# Tuning a minibinder against a Roseimaritima DUF1795 protein

The target is a DUF1795 domain-containing protein from Roseimaritima.

Target sequence: MPATFDDFGVRFMYPDNWEVAERTASDDSVGVTIESPDGTFFSFNRYPDLASAAELMADVEAAMRSEYDELEVHVPQCDDAGEGELIRDLQFYYLDLLIVSRNLIIPDGNDLLLIQMQSENRDFEKNELVFAAMLKTLRDHLAESAPHRSETRLTADPRNAGGV

Starting binder sequence: MSEESKKKRERVFREMERFLVEMLEYLGLPELVEEVLEEVEREINEMSDEELEEFKKEFLKFMFSFYRLARQ

This is the structural model for those sequences.
């Protein structure tokens, strides 16, 4: 029977044997990390009033590269990113394990949601359908709120991004 | 234990060592570094290959949890 997360303007379902490992509320962002028993995790962070997905992704890549200088960055072969979204797989070795971090940025109103799905590669493959299901429930909820997000989408012109 | 297995464990230990030193310094416990490292090194060398693979996954889980908390 699945569990539900519903806070910070984000709702999604996850396996009931996964646990909330961390809930963050700071000046810069809010978010949650849901962790499986095998150490796989699915997290999101909401960054308020941030318009550039490309800049946020570059920041994520830079932070990861500061820890893992042999980081490889790929666009997933099955690119599920919708309009205005950005997705990257970040890969590195640690303890002779290949670690995959799939990073997806979804605009939501004036905010950006950064979703991170991470595990050792073999566990990532096992959990790919679970991640897809969690994402689908998250996207369905975002779509149900579409009039508010559509307003932002319809009015998301250069003025909201500090335009010129 | 084969030479290849010994080299693997040494490499694993060195990567764990870098994190453990960082964590203990962050926590204000640098005096525990040598004791912790000696214990971890001994345990790694005594594990079977299967036990080591499980330990590596638990260590990875622990390390990423620590980084999330420390970076708030």
């Amino acid at each position: 029977m699945p569990a539900t997360f519903d806070d910070f303007g984000v709702r999604f379902m996850y396996p009931d044997n996964w646990e909330v490992a961390e809930r963050t509320a700071s000046d810069d962002s809010v978010g949650v990390t849901i962790e499986s028993p095998d150490g796989t995790f699915f997290s999101f962070n909401r960054y308020p009033d941030l318009a550039s997905a490309a800049e946020l992704m570059a920041d994520v890549e830079a932070a990861m590269r500061s820890e893992y200088d042999e980081l490889e960055v790929h666009v997933p072969q099955c690119d599920d990113a919708g309009e205005g979204e950005l997705i990257r797989d970040l890969q590195f070795y640690y303890l002779d394990l290949l670690i995959v971090s799939r990073n997806l940025i979804i605009p939501d109103g004036n905010d950006l949601l950064l979703i991170q799905m991470q595990s050792e590669n073999r566990d990532f493959e096992k959990n790919e359908l679970v991640f897809a299901a969690m994402l689908k429930t998250l996207r369905d909820h975002l779509a149900e709120s579409a009039p508010h997000r559509s307003e932002t989408r319809l009015t998301a012109d250069p003025r909201n991004a500090g335009g010129v | 234990m084969s030479e290849e297995s010994k080299k693997k464990r040494e490499r694993v230990f060195r990567e764990m060592e870098r994190f453990l030193v960082e964590m203990l310094e962050y926590l204000g416990l640098p005096e525990l570094v040598e004791e912790v490292l000696e214990e971890v090194e001994r345990e790694i060398n005594e594990m079977s290959d299967e036990e080591l693979e499980e330990f590596k996954k638990e260590f990875l889980k622990f390390m990423f949890s620590f980084y999330r908390l420390a970076r708030q």

All structures and binding effects here are computed rather than measured, so they may be mistaken.

## 1. E15D/F59Y/Q72M

Candidate E15D/F59Y/Q72M has far lower predicted affinity than the starting binder, our first working design. Originally, binder Glu15 in helix 1 hydrogen-bonds to target Tyr94 and Leu95, binder Phe59 in helix 3 rests against that leucine, and the terminal Gln72 hydrogen-bonds to target Glu22. The candidate cannot be placed reliably, so contacts cannot explain the loss.

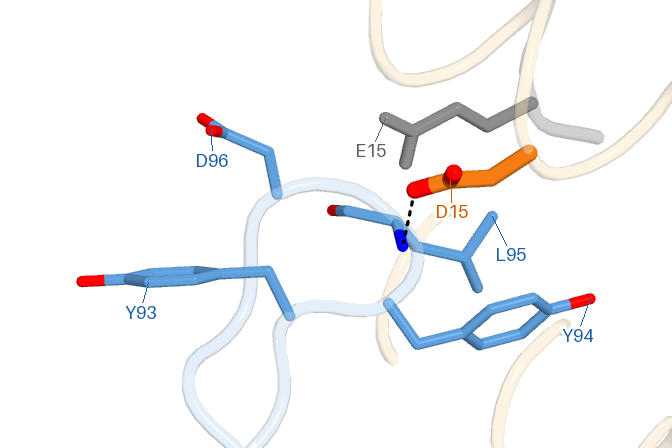
E15D beside target Tyr94, Leu95 and Asp96, with the old side chain gray, the new one orange and target residues blue. These views use one predicted model apiece and draw its polar contacts as dashes; some don't hold up in repeat predictions, and the text doesn't count them.

## 2. F64N/R68H

Introduced into the working design, F64N/R68H produces a predicted loss in binding. In helix 3, the small, polar Asn64 gives up phenylalanine's packing against target Phe92. Binder Arg68 had salt bridges to target Glu22 and Glu35, whereas the shorter, mostly neutral histidine only grazes Glu22. Either change could contribute.

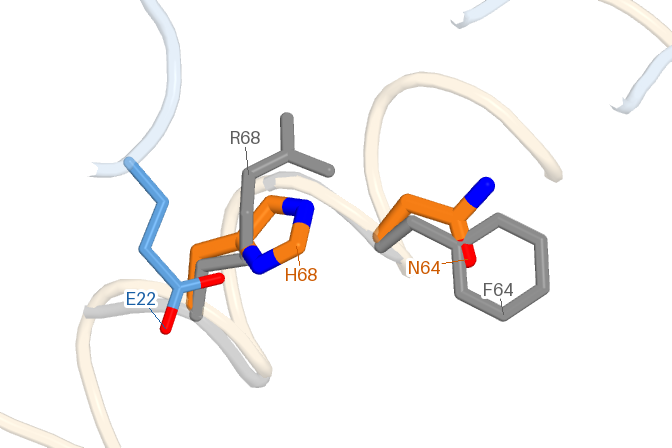
R68H and F64N with target Glu22, the old binder overlaid on the new pose.

## 3. K56H/K57R/L60K

With K56H/K57R/L60K, the complex is predicted to form less readily. Along helix 3, His56 lets go of target Leu95 and Leu97, and Arg57 loses a salt bridge to target Asp123. Binder Leu60 lay against target Tyr94 and Ile99, but lysine moves to Leu95 and Leu97 as the binder shifts. A charge may suit the original hydrophobic spot poorly.

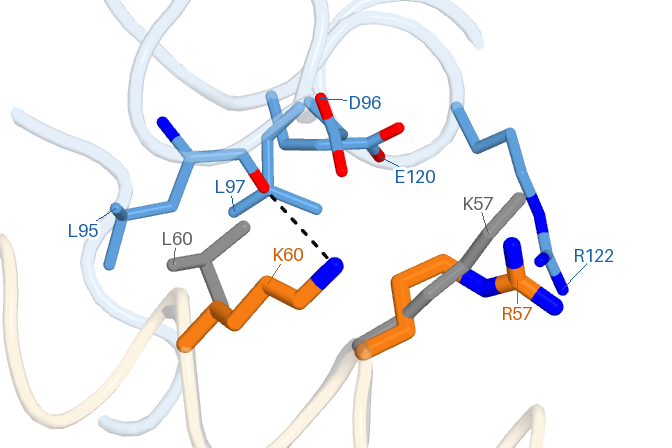
K57R and L60K with target Leu95, Leu97 and Arg122, the old binder overlaid on the new pose.

## 4. R11K/R68L

With R11K/R68L, binding is expected to stay about level, and the working design is kept. Binder position 11 loses its salt bridge to target Asp96, and position 68 those to Glu22 and Glu35. Leu68 brushes target Thr33 and Phe41, while binder Phe64 gains contact with Phe41. Perhaps these bridges add little, or new packing offsets them.

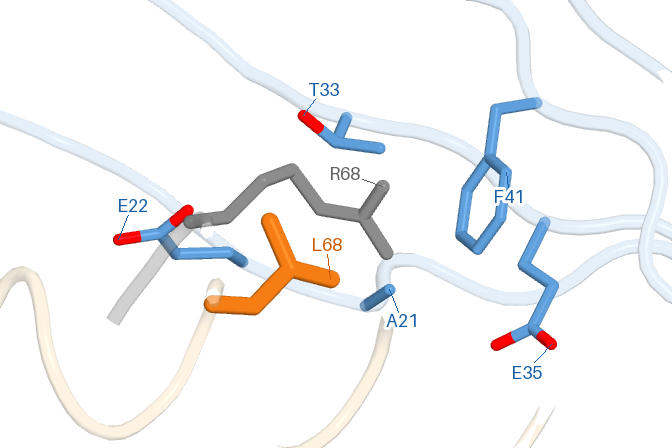
R68L with target Glu22, Thr33, Glu35 and Phe41.

## 5. F19L/R71I

Modelling suggests that F19L/R71I severely hinders recognition of the target. Binder Phe19 only skims target Tyr94, while Arg71, in the binder's tail, pairs with target Glu67. Isoleucine cannot make that salt bridge, but without a dependable complex the cause stays open.

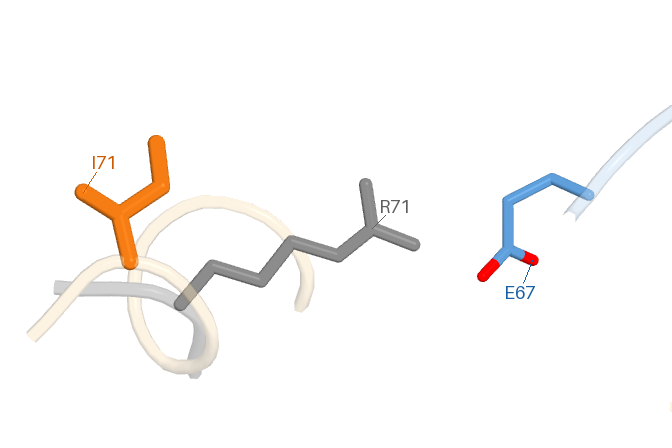
R71I with target Glu67, the candidate overlaid on the earlier pose.

## 6. E15D/K56R/R68F

Predicted affinity for E15D/K56R/R68F is lower than for the working design. Binder Asp15 and Arg56 preserve their predecessors' contacts around target Leu95. Phe68 exchanges arginine's salt bridges for packing against target Phe41 and Gln116, and still touches Thr33. These contacts do not readily explain the decline.

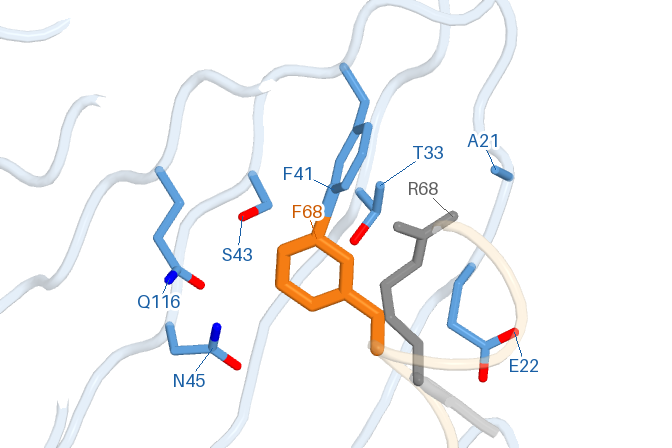
R68F with target Thr33, Phe41 and Gln116.

## 7. L60K/R71L

Adding L60K/R71L produces a large loss in computed binding. The binder gains a charge where Leu60 met hydrophobic target Tyr94 and Ile99, and loses one where Arg71 met target Glu67. Both look like chemical mismatches, though no trustworthy pose emerges to confirm it.

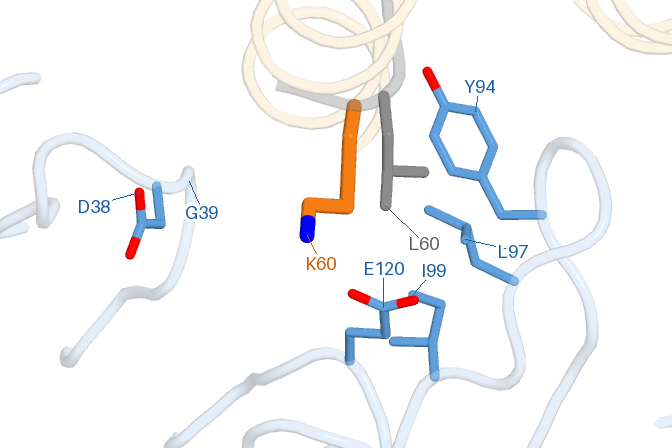
L60K with target Tyr94, Leu97 and Ile99.

## 8. R11L/E53K/L69S

After R11L/E53K/L69S, the modelled complex forms far less readily. Binder Leu11 cannot replace arginine's salt bridge to target Asp96. In helix 3, Glu53 and Leu69 had only glancing contact with target Leu97 and Glu22, respectively. The candidate's placement is too uncertain to reveal which mutation matters.

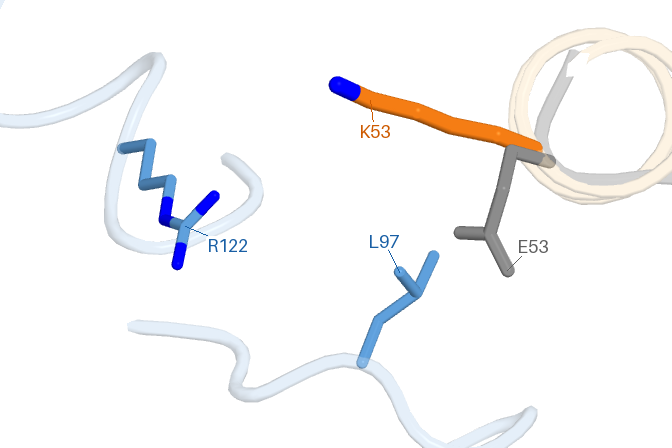
E53K with target Leu97 and Arg122.

## 9. R68F/L69A

With R68F/L69A, binding is expected to rise sharply, and this becomes the working design. Binder Phe68 abandons arginine's salt bridges and lies across target strand residues Thr33, Phe41, Ser43 and Gln118. Ala69 settles against target Glu22, which leucine hardly reached. Binder Phe64 moves from target Phe92 to Phe41, which binder Ser65 also meets.

R68F also appeared in the unsuccessful candidate 6, so context matters. The smaller alanine may help the helix seat the ring against the sheet.

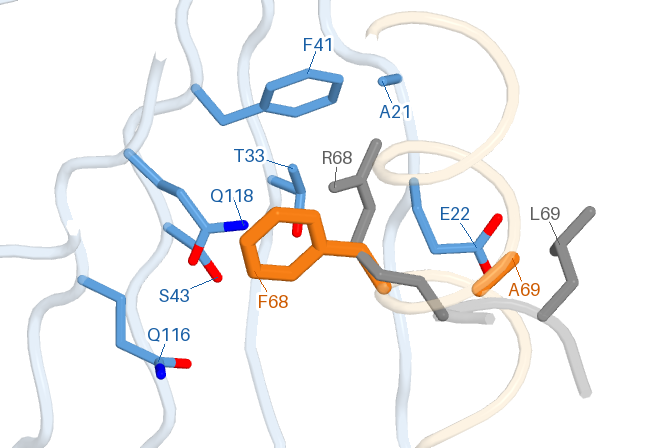
R68F and L69A with target Glu22, Thr33, Phe41, Ser43 and Gln118.

## 10. F59Y/F68M

The prediction is that F59Y/F68M greatly hinders recognition. Binder position 59 gains a hydroxyl where it touched target Tyr94, and flexible methionine replaces the flat ring lying on the target's sheet. Either could disturb packing, but there is no reliable pose to inspect.

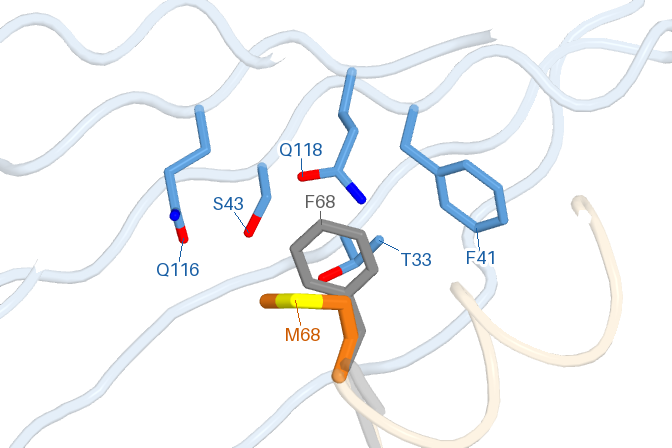
F68M with target Thr33, Phe41, Ser43 and Gln118, the candidate overlaid on the earlier pose.

## 11. E15D/K56R

Candidate E15D/K56R has much lower predicted affinity than the working design. Both binder positions keep their contacts around target Leu95, and Arg56 adds a hydrogen bond to the backbone of target Asp96. Farther away, binder Ser65 leaves target Phe41 and binder Phe68 leaves target Ser43. The pair may unsettle helix 3, and could also have held back candidate 6.

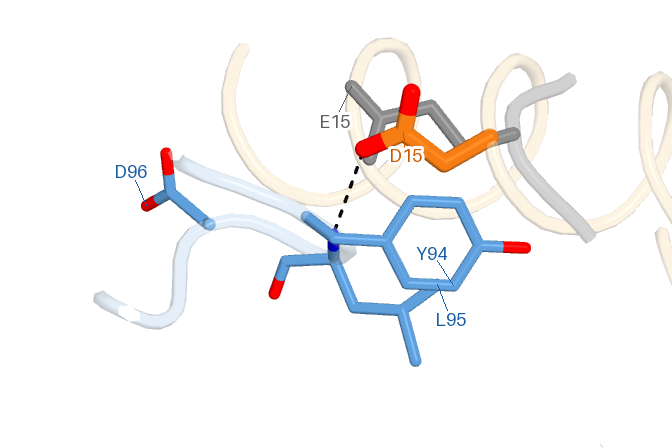
E15D with target Tyr94, Leu95 and Asp96.

## 12. E15D/E22K/M63S

Introducing E15D/E22K/M63S produces a predicted gain in binding, and all three mutations are carried forward. The binder's own Glu22, in helix 1, sat near the similarly charged target Glu67; lysine turns that repulsion into a salt bridge. Binder Ser63 keeps methionine's contact with target Tyr94 and adds a hydrogen bond. Asp15 still bonds to the backbone of target Leu95 but loses the bond to Tyr94. The charge reversal is an appealing explanation, though it is never tested alone.

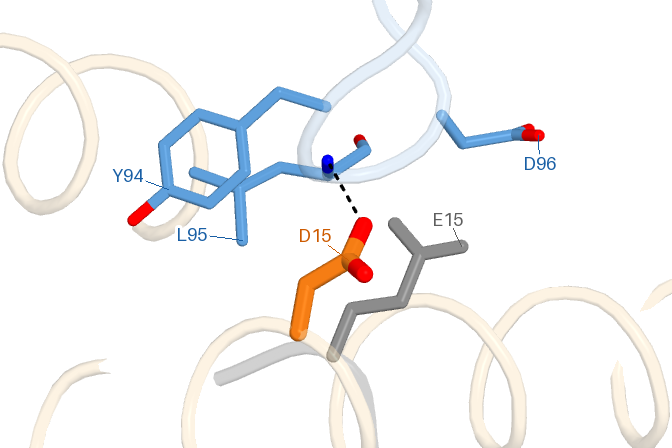
E15D alongside target Tyr94, Leu95 and Asp96.

## 13. L60M/F64Y

With L60M/F64Y, the complex is predicted to form much less readily. Binder Leu60 and Phe64 both touched target Ile99, and neither replacement does. Met60 also trades target Leu95 for Leu97, while Tyr64 loses target Phe92 and Gln118. This patch seems sensitive to shape, even between chemically similar side chains.

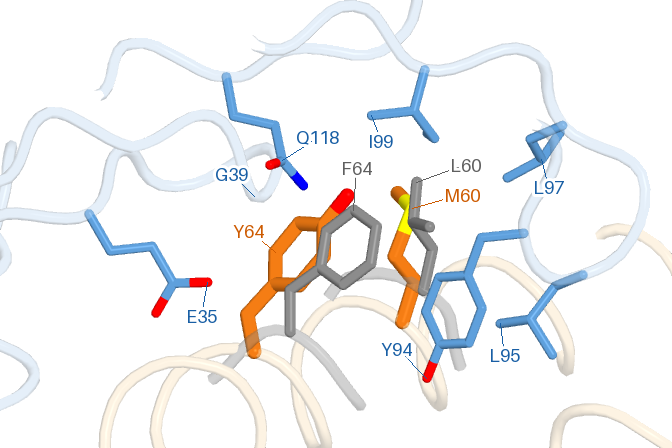
F64Y and L60M with target Gly39, Tyr94, Leu97 and Ile99.

## 14. F19Y/R71Y/Q72N

Binding is expected to fall steeply with F19Y/R71Y/Q72N. Binder position 19 still only skims target Tyr94, and Asn72 finds no lasting partner. Tyr71 replaces arginine's hydrogen bond to target Gln116 with packing against target Met64. The binder shifts and its Phe68 loses target Gln118, so the cost may extend beyond the mutated sites.

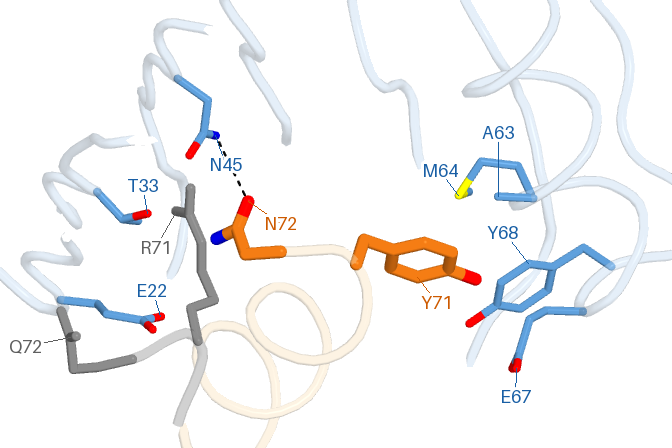
R71Y and Q72N with target Asn45, Met64 and Glu67, the old binder overlaid on the new pose.

## 15. R11H/F64W

Modelling suggests that R11H/F64W strongly impairs recognition. Binder His11 drops the salt bridge to target Asp96. Trp64 retains much of phenylalanine's packing, but binder Ser63, Ser65 and Phe68 each lose some. Since candidate 4 tolerated losing that bridge, the bulky tryptophan is the likelier cause.

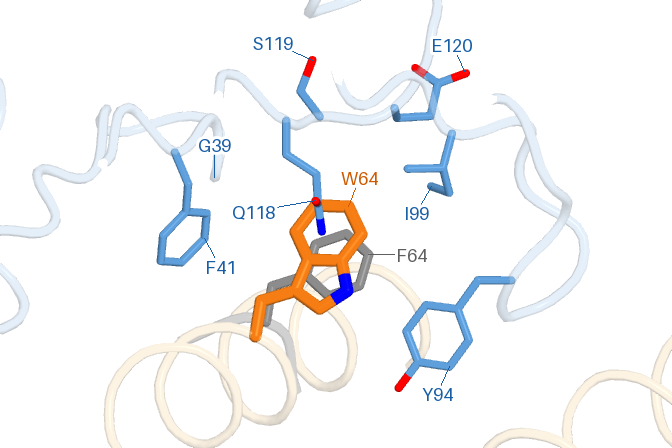
F64W with target Phe41, Tyr94, Ile99 and Gln118.

## 16. F59M/F64N/F68L

Computed affinity for F59M/F64N/F68L is far below the working design's. Binder Met59 scarcely reaches target Leu95, and Leu68 keeps only target Thr33. Asn64 hydrogen-bonds to target Glu35 and the Gly39 backbone, but leaves Tyr94 and Ile99 as the binder moves. The new polar contacts apparently cannot make up for the lost aromatic surface.

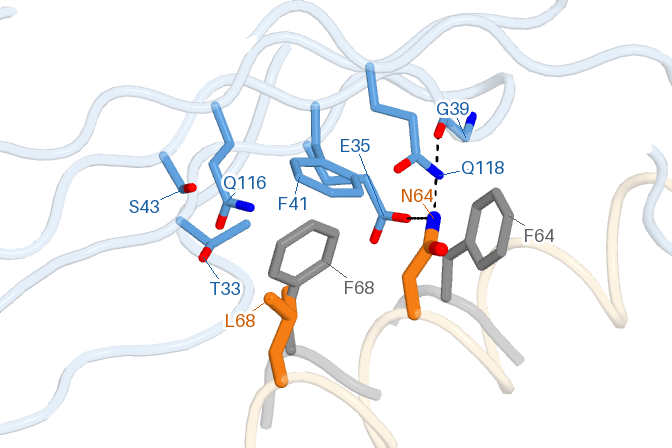
F64N and F68L with target Thr33, Glu35, Gly39 and Phe41.

## 17. D15V/K22R

Placed in the working design, D15V/K22R produces a large predicted loss in binding. Valine's side chain cannot reproduce binder Asp15's hydrogen bond to the target's Leu95 backbone, whereas Arg22 could in principle still pair with target Glu67. That casts suspicion on valine, but no convincing pose is available to check.

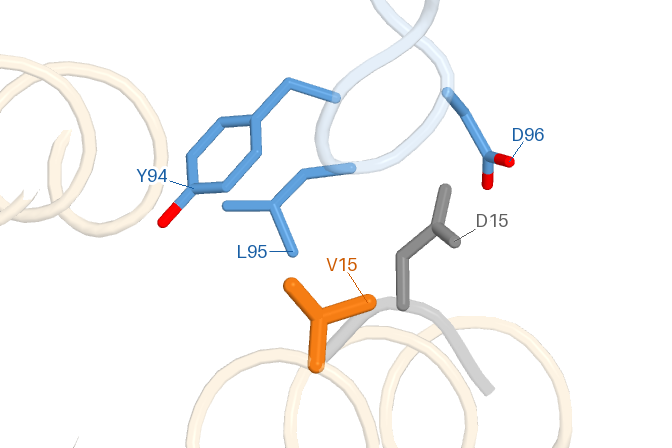
D15V with target Tyr94, Leu95 and Asp96.

## 18. S65R/A70T

After S65R/A70T, the modelled complex forms more readily, and both mutations are kept. In helix 3, Arg65 maintains serine's contact with target Phe41 and is long enough to form a salt bridge with target Glu35. Binder Tyr67 gains a hydrogen bond to target Gln116, although binder Phe64 loses target Tyr94. Position 70 has no stable target contact before or after, so any contribution from threonine is probably indirect; the two effects are not separated.

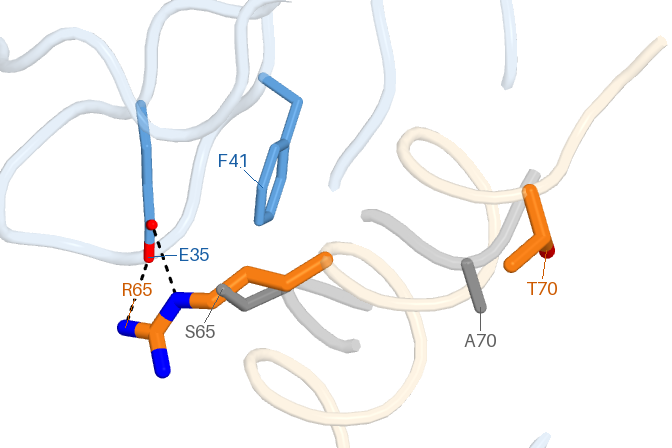
S65R and A70T with target Glu35 and Phe41.

## The resulting design

Candidate 18 is the best overall. It carries E15D/E22K/M63S/S65R/R68F/L69A/A70T and is predicted to bind far better than the start, with a confidently modelled interface.

Final binder sequence: MSEESKKKRERVFRDMERFLVKMLEYLGLPELVEEVLEEVEREINEMSDEELEEFKKEFLKFSFRFYFATRQ

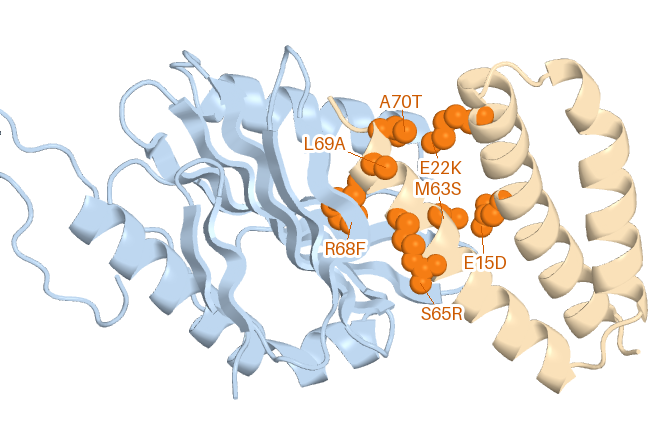
The final complex, with the target pale blue, the binder pale orange and side chains that differ from the start as orange spheres.

## What this target wants

The predictions favor a closely fitted hydrophobic face on binder helix 3. Phe59 and Leu60 cover the target patch of Tyr94, Leu95 and Ile99, while binder Phe64 and Phe68 lie on the sheet around target Phe41 and Gln118, with a small Ala69 alongside.

Around that face, they favor complementary polar groups: binder Lys22 opposite target Glu67, binder Arg65 opposite target Glu35, and binder Ser63 bonding to target Tyr94. The better designs also keep an acidic side chain at binder position 15 for the target's Leu95 backbone, Lys56 for the same backbone, and Arg71, which ends up hydrogen-bonding to target Ser43, Asn45 and Gln116. Binder Arg11's salt bridge appears more dispensable.

The predictions argue against a charge at binder position 60, polar or bulkier replacements for Phe64, and hydrophobic or aromatic replacements for Arg71. Even the conservative E15D/K56R pair fares poorly. Because mutations always came in groups, these preferences are best supported in the combinations shown.